# Designing a minibinder against CheW

Our target was the purine-binding chemotaxis protein CheW from Inhella.

Target sequence: MFSSAVPETDTLPDDPRRVLTFSLAGADYALDLRWVREIRTPETPTPLPGQPPAVLGVTNLRGDMVPLLCLRTQLQQAAPTQGSGAVVVVQLPRGLLGLLVDAVQDVRELDAGDLRPPPFPQGRAAHLLGLYQTGRQPLQLLDPMALASDAALH

Starting binder sequence: GLRPTVRKISFDDRDIYRFDFERDDGTTARALVFVRKDGVSGMSVKSGDFQKLEYFDAPLTQEEIEARVRAALAQ

Folding the sequences together gives this model.
């Protein structure tokens, strides 16, 4: 069953986007709530040989082997400050992916018309869908499909 | 006591709650709770610099969620 079951046409152009916000290296990021399946405490993953550095390994989520992606490493951010954090579990067409972030913050509704494109296309920002100006710093909307692809997850 | 503002966002396979609590000192605490119909829940509670993340292998009612949020904030 392919993704054409997602009824994007049933949303108006101005439908609010509902997002989960989280922090990573002092910056604010967002994911569309439609991707977000659950949040979990971090657990030490089982490492796999030959994986890219951002892929920390796999964890067992009720019998499913779920890859854990360190977003600090994937986004070339400063080194993690400590081992605490949160795992945002996203549901992608090919399966579950755990995203290790610093802290989960909020769920918000944002107007689709308030999304600004990235100021310039960048290789390092290929997973960035756009920016919302909602507070003291921009909220960076991420595409988890692009994050998974950049991390060479298959 | 505390009277939370509760907002619920529902999907086919899960509910997501946002609780906003006003504390006696005028500060606000927030809880985000993911409740899956398959029996798991995750909760993140934040107030100022305090943050606690908990995971439960049980579906929770809204009343149970509120009780756990209040308990976490009392620490």
């Amino acid at each position: 069953m392919f993704s054409s079951a997602v009824p994007e046409t049933d949303t108006l152009p101005d439908d609010p986007r509902r997002v989960l916000t989280f922090s990573l290296a002092g910056a604010d990021y967002a994911l569309d709530l439609r991707w977000v399946r659950e949040i979990r405490t971090p657990e030490t993953p089982t490492p796999l040989p030959g994986q890219p550095p951002a892929v920390l390994g796999v964890t067992n989520l009720r019998g499913d082997m779920v890859p854990l992606l360190c977003l600090r490493t994937q986004l070339q951010q400063a080194a993690p400050t400590q081992g605490s954090g949160a795992v945002v579990v996203v549901q992608l067409p090919r399966g579950l992916l755990g995203l290790l972030v610093d802290a989960v913050q909020d769920v918000r509704e944002l107007d689709a018309g308030d999304l600004r494109p990235p100021p310039f296309p960048q290789g390092r920002a290929a997973h960035l869908l756009g920016l919302y100006q909602t507070g003291r710093q921009p909220l960076q909307l991420l595409d988890p499909m692009a994050l998974a692809s950049d991390a060479a997850l298959h | 006591g505390l009277r939370p503002t509760v907002r619920k966002i529902s999907f086919d396979d899960r509910d997501i709650y946002r609780f906003d609590f006003e504390r006696d000192d005028g500060t606000t605490a927030r809880a985000l709770v993911f409740v899956r119909k398959d029996g798991v829940s995750g909760m993140s509670v934040k107030s100022g610099d305090f943050q606690k993340l908990e995971y439960f292998d049980a579906p929770l009612t809204q009343e149970e969620i509120e009780a756990r949020v209040r308990a976490a904030l009392a620490q």

Every effect reported here came from a computed assessment of a predicted structure, so neither structures nor outcomes were measured.

## Around the target's R37, E38 and R40

We began with R36Y and E54Q, made on the starting design, our initial reference. This variant was a much poorer predicted binder. The binder's R36 had formed a salt bridge with target E38, despite lying near the positive R37 and R62, while binder E54 had only grazed target T41. Losing that bridge may have mattered, but the variant could not be placed reliably on CheW, and the two mutations could not be separated.

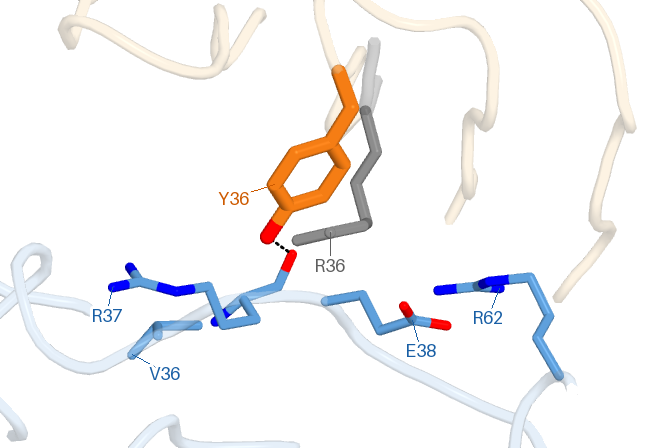
R36Y is shown with the old side chain in gray, the new one in orange, and target V36, R37, E38 and R62 in blue. Each close-up shows one of several predicted models, with close polar atoms joined by dashes; the text counts only contacts that most of the models share.

Next came Y55F, on the binder's fifth strand, and the calculation disfavored it. Tyrosine had rested against target R40 and hydrogen-bonded to R40 and R62. Phenylalanine kept the packing but, lacking the hydroxyl, lost the hydrogen bonds. That suggested a need for a polar group here.

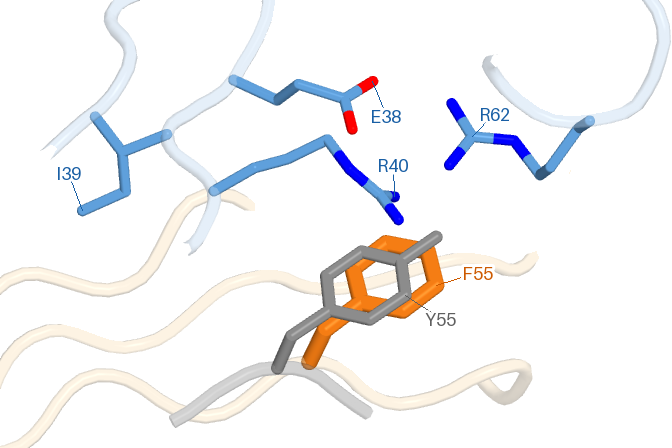
Y55F is shown beside target E38, I39, R40 and R62.

The loop mutation D38Y gave a poorer predicted binder. The aspartate had paired with the positive charge of target R37, whereas tyrosine found no lasting partner. The variant had apparently given up a salt bridge for nothing in return.

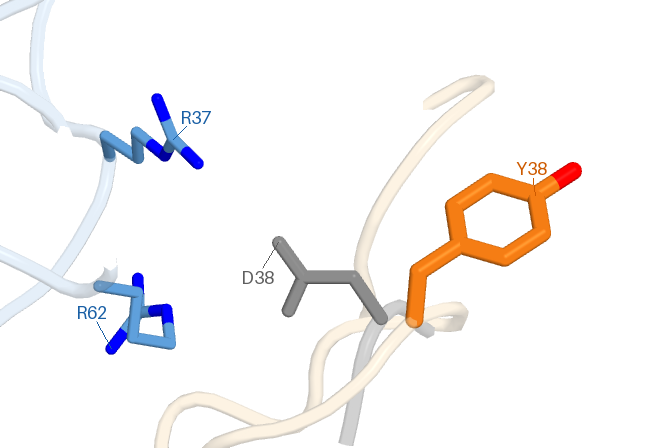
D38Y appears with target R37 and R62.

## The central hydrophobic patch and the neighboring strands

What about F34R together with E54L? The calculation strongly disfavored the pair. On the binder's third strand, F34 had nestled among target L20, L33, V36, E38 and I39, while E54 had hardly reached the target. No dependable bound arrangement emerged for the variant. A charge in that largely nonpolar patch seemed the likelier problem, although F34R was not tested alone.

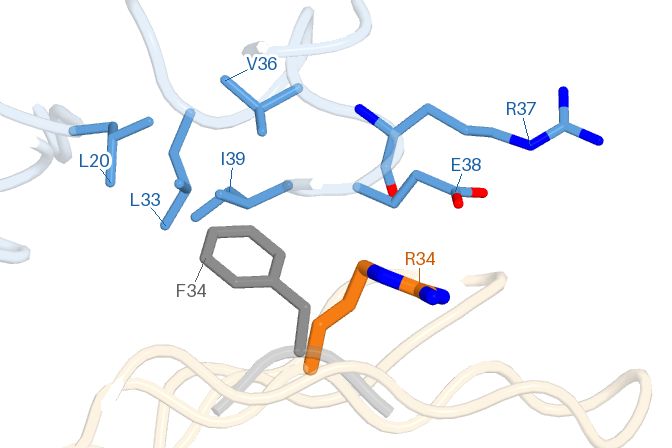
F34R is drawn among target L20, L33, V36, R37, E38 and I39.

Combining L32Y with L53Y produced a far poorer predicted binder. Binder L32 had lain against target D106 and V107, and binder L53 against target T41 and A86. Tyrosine is larger and more polar than leucine and may have fitted badly at either site, but the modelled complex was too uncertain to tell us.

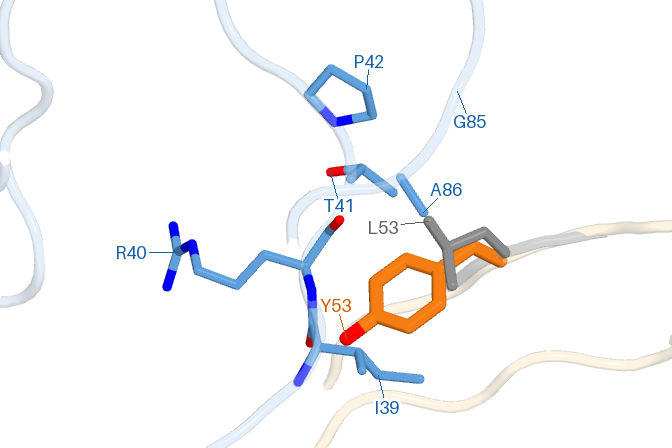
L53Y, with the variant laid onto the earlier design's pose, is shown near target T41, G85 and A86.

L53E, on its own, was disfavored. Where leucine had packed against target T41 and A86, glutamate only brushed T41 and G85, and the nearby binder Y55 lost its hydrogen bond to target R40. The charged side chain seemed a poor substitute for nonpolar packing, even with a target arginine close by.

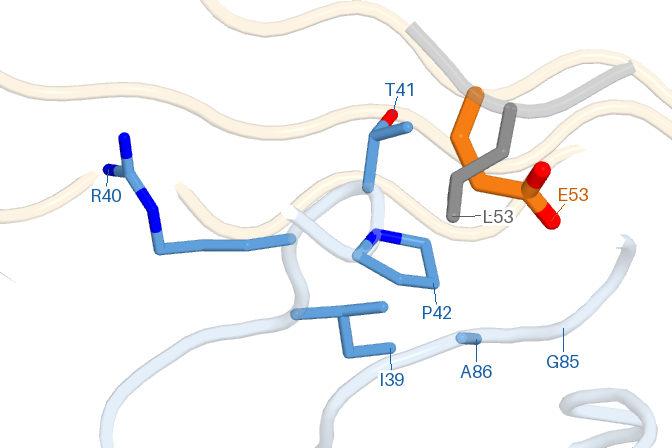
L53E appears beside target R40, T41, G85 and A86.

Back in the central patch, F34M made a poorer predicted binder. Methionine still touched target V36 and E38 but gave up L20, L33 and I39. Binder R14 and R18 also lost hydrogen bonds to the target backbone at R34 and V107, respectively. Being hydrophobic was apparently not enough: the broad ring probably filled this patch better than a slim, flexible chain.

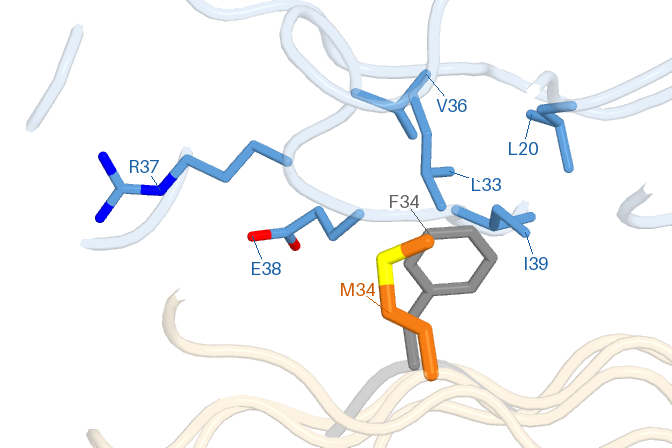
F34M is shown among target L20, L33, V36, E38 and I39.

R30K with G42S left the prediction essentially unchanged, and the starting design remained the reference. Lysine preserved the arginine's packing and salt bridge with target D106. On the fourth strand, serine hydrogen-bonded to the backbone of target I39, which glycine had scarcely reached. Against that gain, binder R36 and L53 lost their packing with target E38 and T41, respectively.

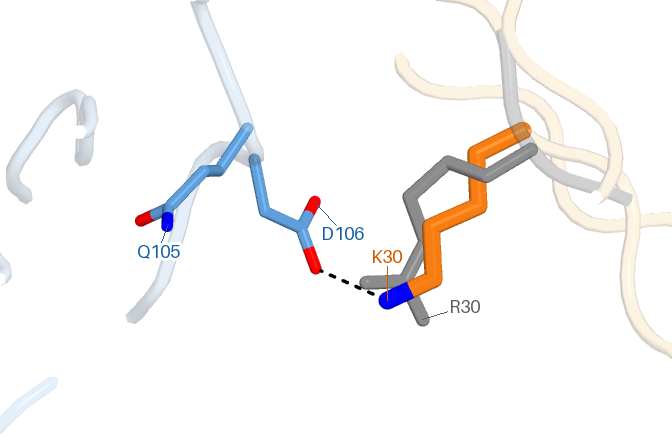
R30K is drawn with target Q105 and D106.

Then came V40H with L53V, a better predicted binder that became the new reference. Histidine lay against target R62, as valine had. At binder position 53, valine traded leucine's contact with target A86 for R40, kept T41, and formed a backbone hydrogen bond to T41. Binder Q51 gained a hydrogen bond to the backbone of target V104, while binder Y55 lost its bond to R40. Valine's preference for strands may have helped this edge settle, but neither mutation could be credited alone.

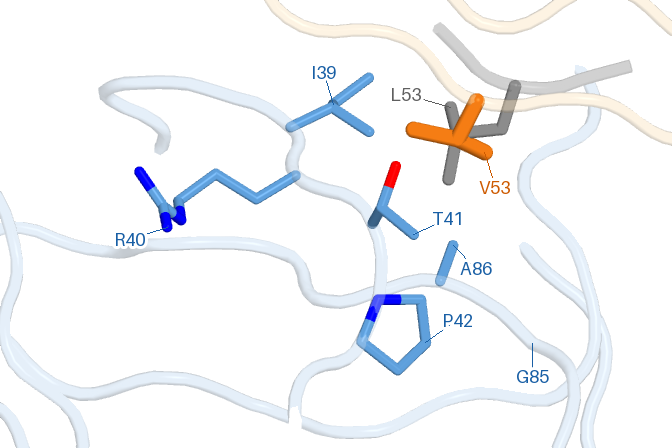
L53V appears with target I39, R40, T41 and A86.

## The flanks near the target's V104, L33 and T41

With H40 and V53 carried forward, the next variant introduced S44R and V53Y. It was strongly disfavored. Serine had barely reached target V104, whereas arginine hydrogen-bonded to the backbone of V104 and Q105. Tyrosine covered target I39, R40 and T41, but the backbone hydrogen bond from position 53 disappeared, and binder F34 lost target L20 and L33. The new contacts may have come at the expense of the central fit.

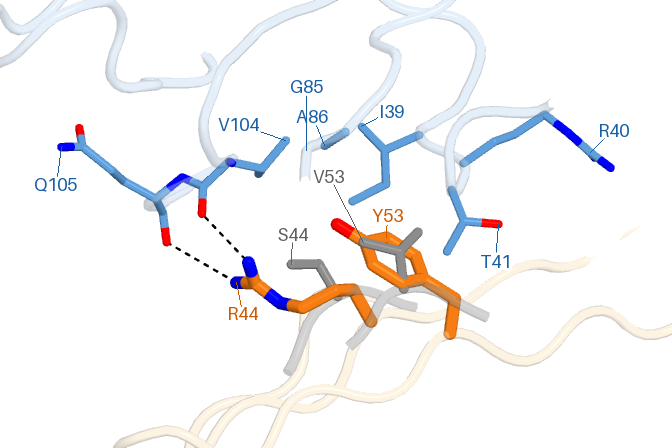
V53Y and S44R are shown with target I39, R40, T41, V104 and Q105.

On the binder's first strand, F11W yielded a much poorer predicted binder. Tryptophan retained phenylalanine's contacts with target L33 and R34 and reached the target's R18 too. However, binder R14 lost its hydrogen bond to the L33 backbone, and binder F34 came away from target E38. The bigger ring probably disturbed its neighbors.

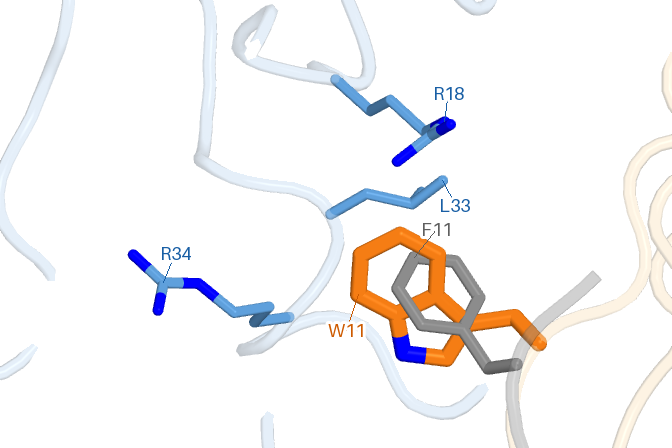
F11W is drawn beside target R18, L33 and R34.

The calculation next assessed K46E with V53P, and heavily disfavored them. Binder K46 had leaned on target A103, while glutamate made no consistent contact. Proline retained a backbone hydrogen bond to target T41 but packed against A86 in place of R40 and T41. The charge reversal, proline's poor fit in strands, or both could have been responsible.

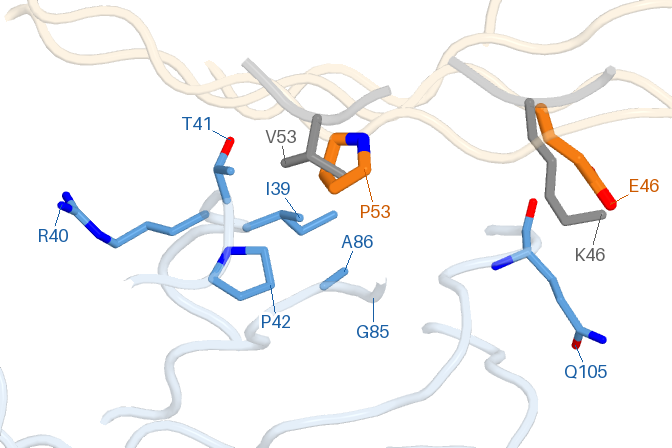
V53P and K46E appear with target R40, T41, A86 and Q105.

## The charged rim around the target's D106, E38 and R62

R30L paired with R36K was a poorer predicted binder than the reference. Leucine touched target D106 but could not replace arginine's salt bridge. Lysine kept the bridge to target E38 and still sat near the positive R62, but lost the packing against R37 and E38. Charge alone may not have captured what binder R36 supplied, though the accompanying mutation left that open.

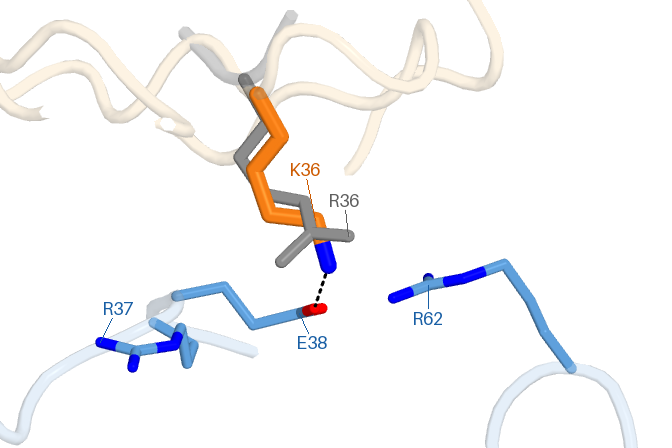
R36K is shown near target R37, E38 and R62.

Returning to the fifth strand, Y55Q was favored by the calculation and joined H40 and V53 in the reference. By this stage, tyrosine had been contributing a hydrogen bond to target R62. Glutamine instead lay along target R40 and T41 and hydrogen-bonded to the T41 backbone, although binder F34 lost touch with target L20. Recall that phenylalanine had offered packing alone at position 55. Glutamine's advantage plausibly lay in combining packing with a well-placed polar group.

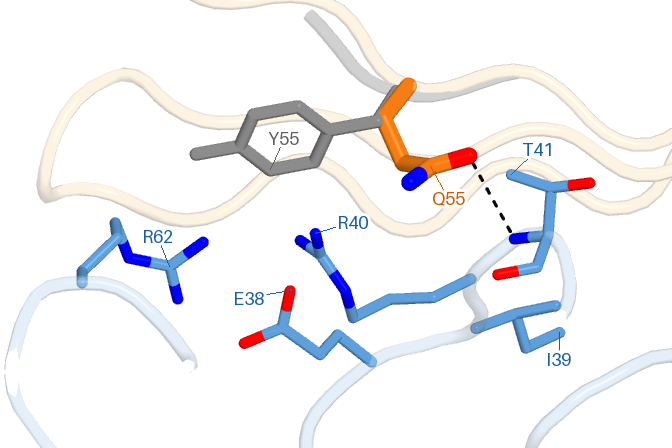
Y55Q is drawn with target R40, T41 and R62.

From there, R18Q with Q55R gave a far poorer predicted binder. On the second strand, binder R18 had formed a salt bridge with target D106. Glutamine lost it, despite touching D106 and hydrogen-bonding to the V107 backbone. Meanwhile, arginine at position 55 gave up the bond to target T41 and brought positive charge close to R40 and R62. Lost attraction and added repulsion may both have contributed.

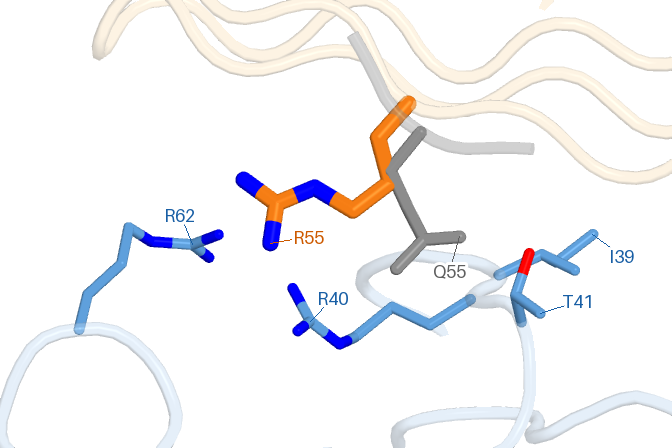
Q55R appears beside target I39, R40, T41 and R62.

## The binder's N-terminal strands and the target's L33

The single mutation F11P was strongly disfavored. In this reference, phenylalanine had spanned target R18, L33 and R34, whereas proline reached only L33. Binder I9, R14 and R18 each lost some packing too. Proline offers less surface and lacks the backbone NH used in strand pairing. Taken with the tryptophan result, this suggested a site closely matched to phenylalanine's size and shape.

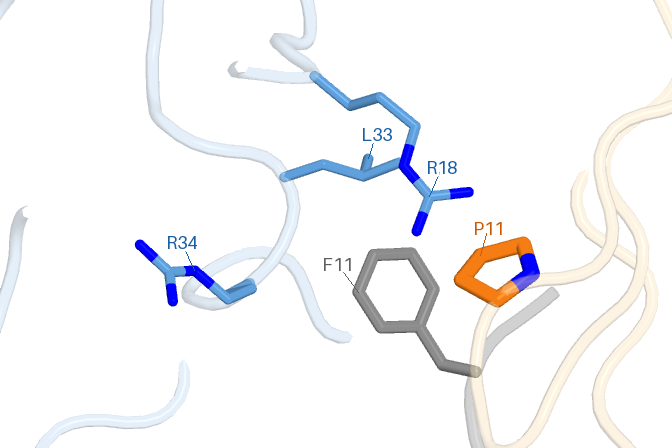
F11P is shown with target R18, L33 and R34.

At the binder's N terminus, G1S made no appreciable difference to the calculation and was not kept. Neither glycine nor serine held a contact with CheW, which fitted a position outside the interface.

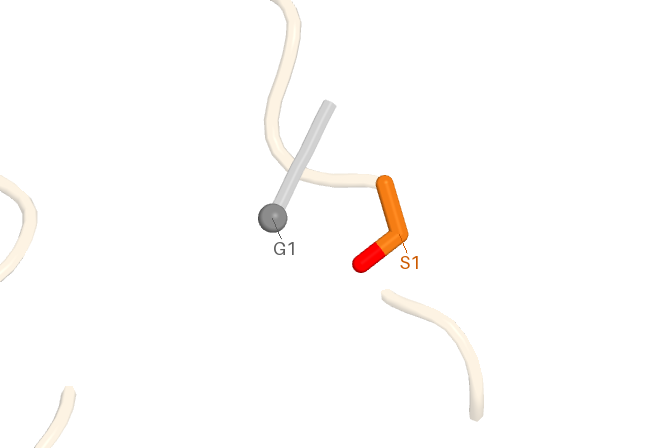
G1S is shown with no target residue near enough to be drawn.

S10T with I16V was neither favored nor disfavored, so the reference stood. Serine had only skimmed target R18, and threonine had no stable partner. Valine preserved isoleucine's contact with target L33, which binder I9 now touched as well. Position 16 seemed to tolerate a slightly smaller hydrophobic side chain.

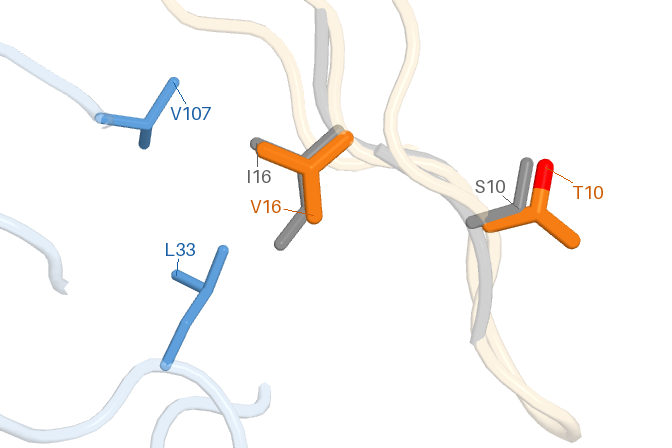
I16V and S10T are drawn with target L33 and V107.

## The target's acidic E38 and D106

R30L with G42D came out about level with the reference as a predicted binder and was not adopted. Leucine again replaced the salt bridge to target D106 with packing. Aspartate, where glycine had made little contact, lay against target E38 and I39 and hydrogen-bonded to the I39 backbone, but put negative charge beside E38. Elsewhere, binder D38 gained a salt bridge to target R62, while binder I9 and R18 lost target V107. The gains and losses may have cancelled.

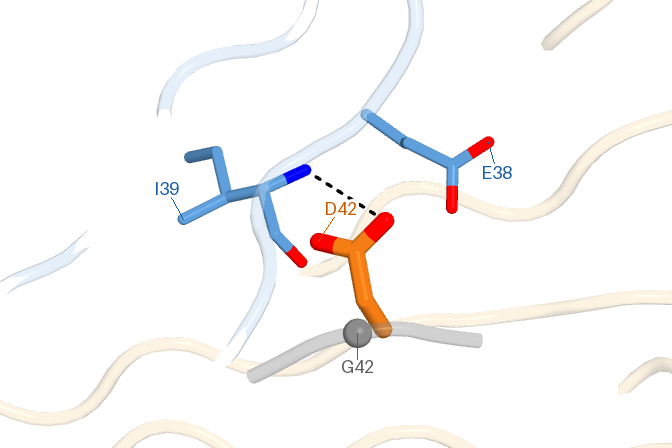
G42D appears next to target E38 and I39.

## What CheW asked of a binder

The best design overall carried V40H, L53V and Y55Q, and it was a far better predicted binder than the starting design, with a confidently modelled interface.

Final binder sequence: GLRPTVRKISFDDRDIYRFDFERDDGTTARALVFVRKDGHSGMSVKSGDFQKVEQFDAPLTQEEIEARVRAALAQ

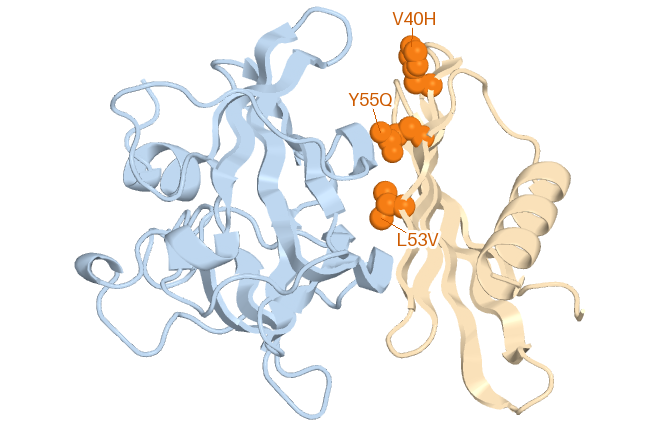
The whole final complex is shown with the target in pale blue, the binder in pale orange, and the side chains that differ from the start as orange spheres.

So what did the predictions favor? At the center, they favored phenylalanine at binder positions 11 and 34, with F11 against target R18, L33 and R34, and F34 against target L33, V36, E38 and I39. Binder I9, I16 and L32 extended this nonpolar surface over target L33 and V107.

Around that center, the favored design met the target's acids with arginines: binder R18 and R30 paired with D106, and binder R36 with E38. Position 30 looked adaptable, since lysine and leucine each appeared in a double mutant that held level. Binder R14 and Q51 hydrogen-bonded to the target backbone. An acidic partner for target R37 also seemed useful, supplied by binder D38 at the start and D13 at the end.

Along target R40 and T41, the predictions favored a compact valine at binder position 53, introduced together with H40 against target R62, and a neutral, hydrogen-bonding glutamine at position 55.

As for what to avoid, single mutations argued against tryptophan or proline at binder position 11, methionine at 34, tyrosine at 38, glutamate at 53 and phenylalanine at 55. Paired mutations warned, less directly, against a charge at 34, tyrosine or proline at 53, replacing the arginines at 18 and 36, and a positive charge at 55. Above all, the predictions favored keeping both phenylalanines seated and surrounding them with polar groups matched to CheW's charges and exposed backbone.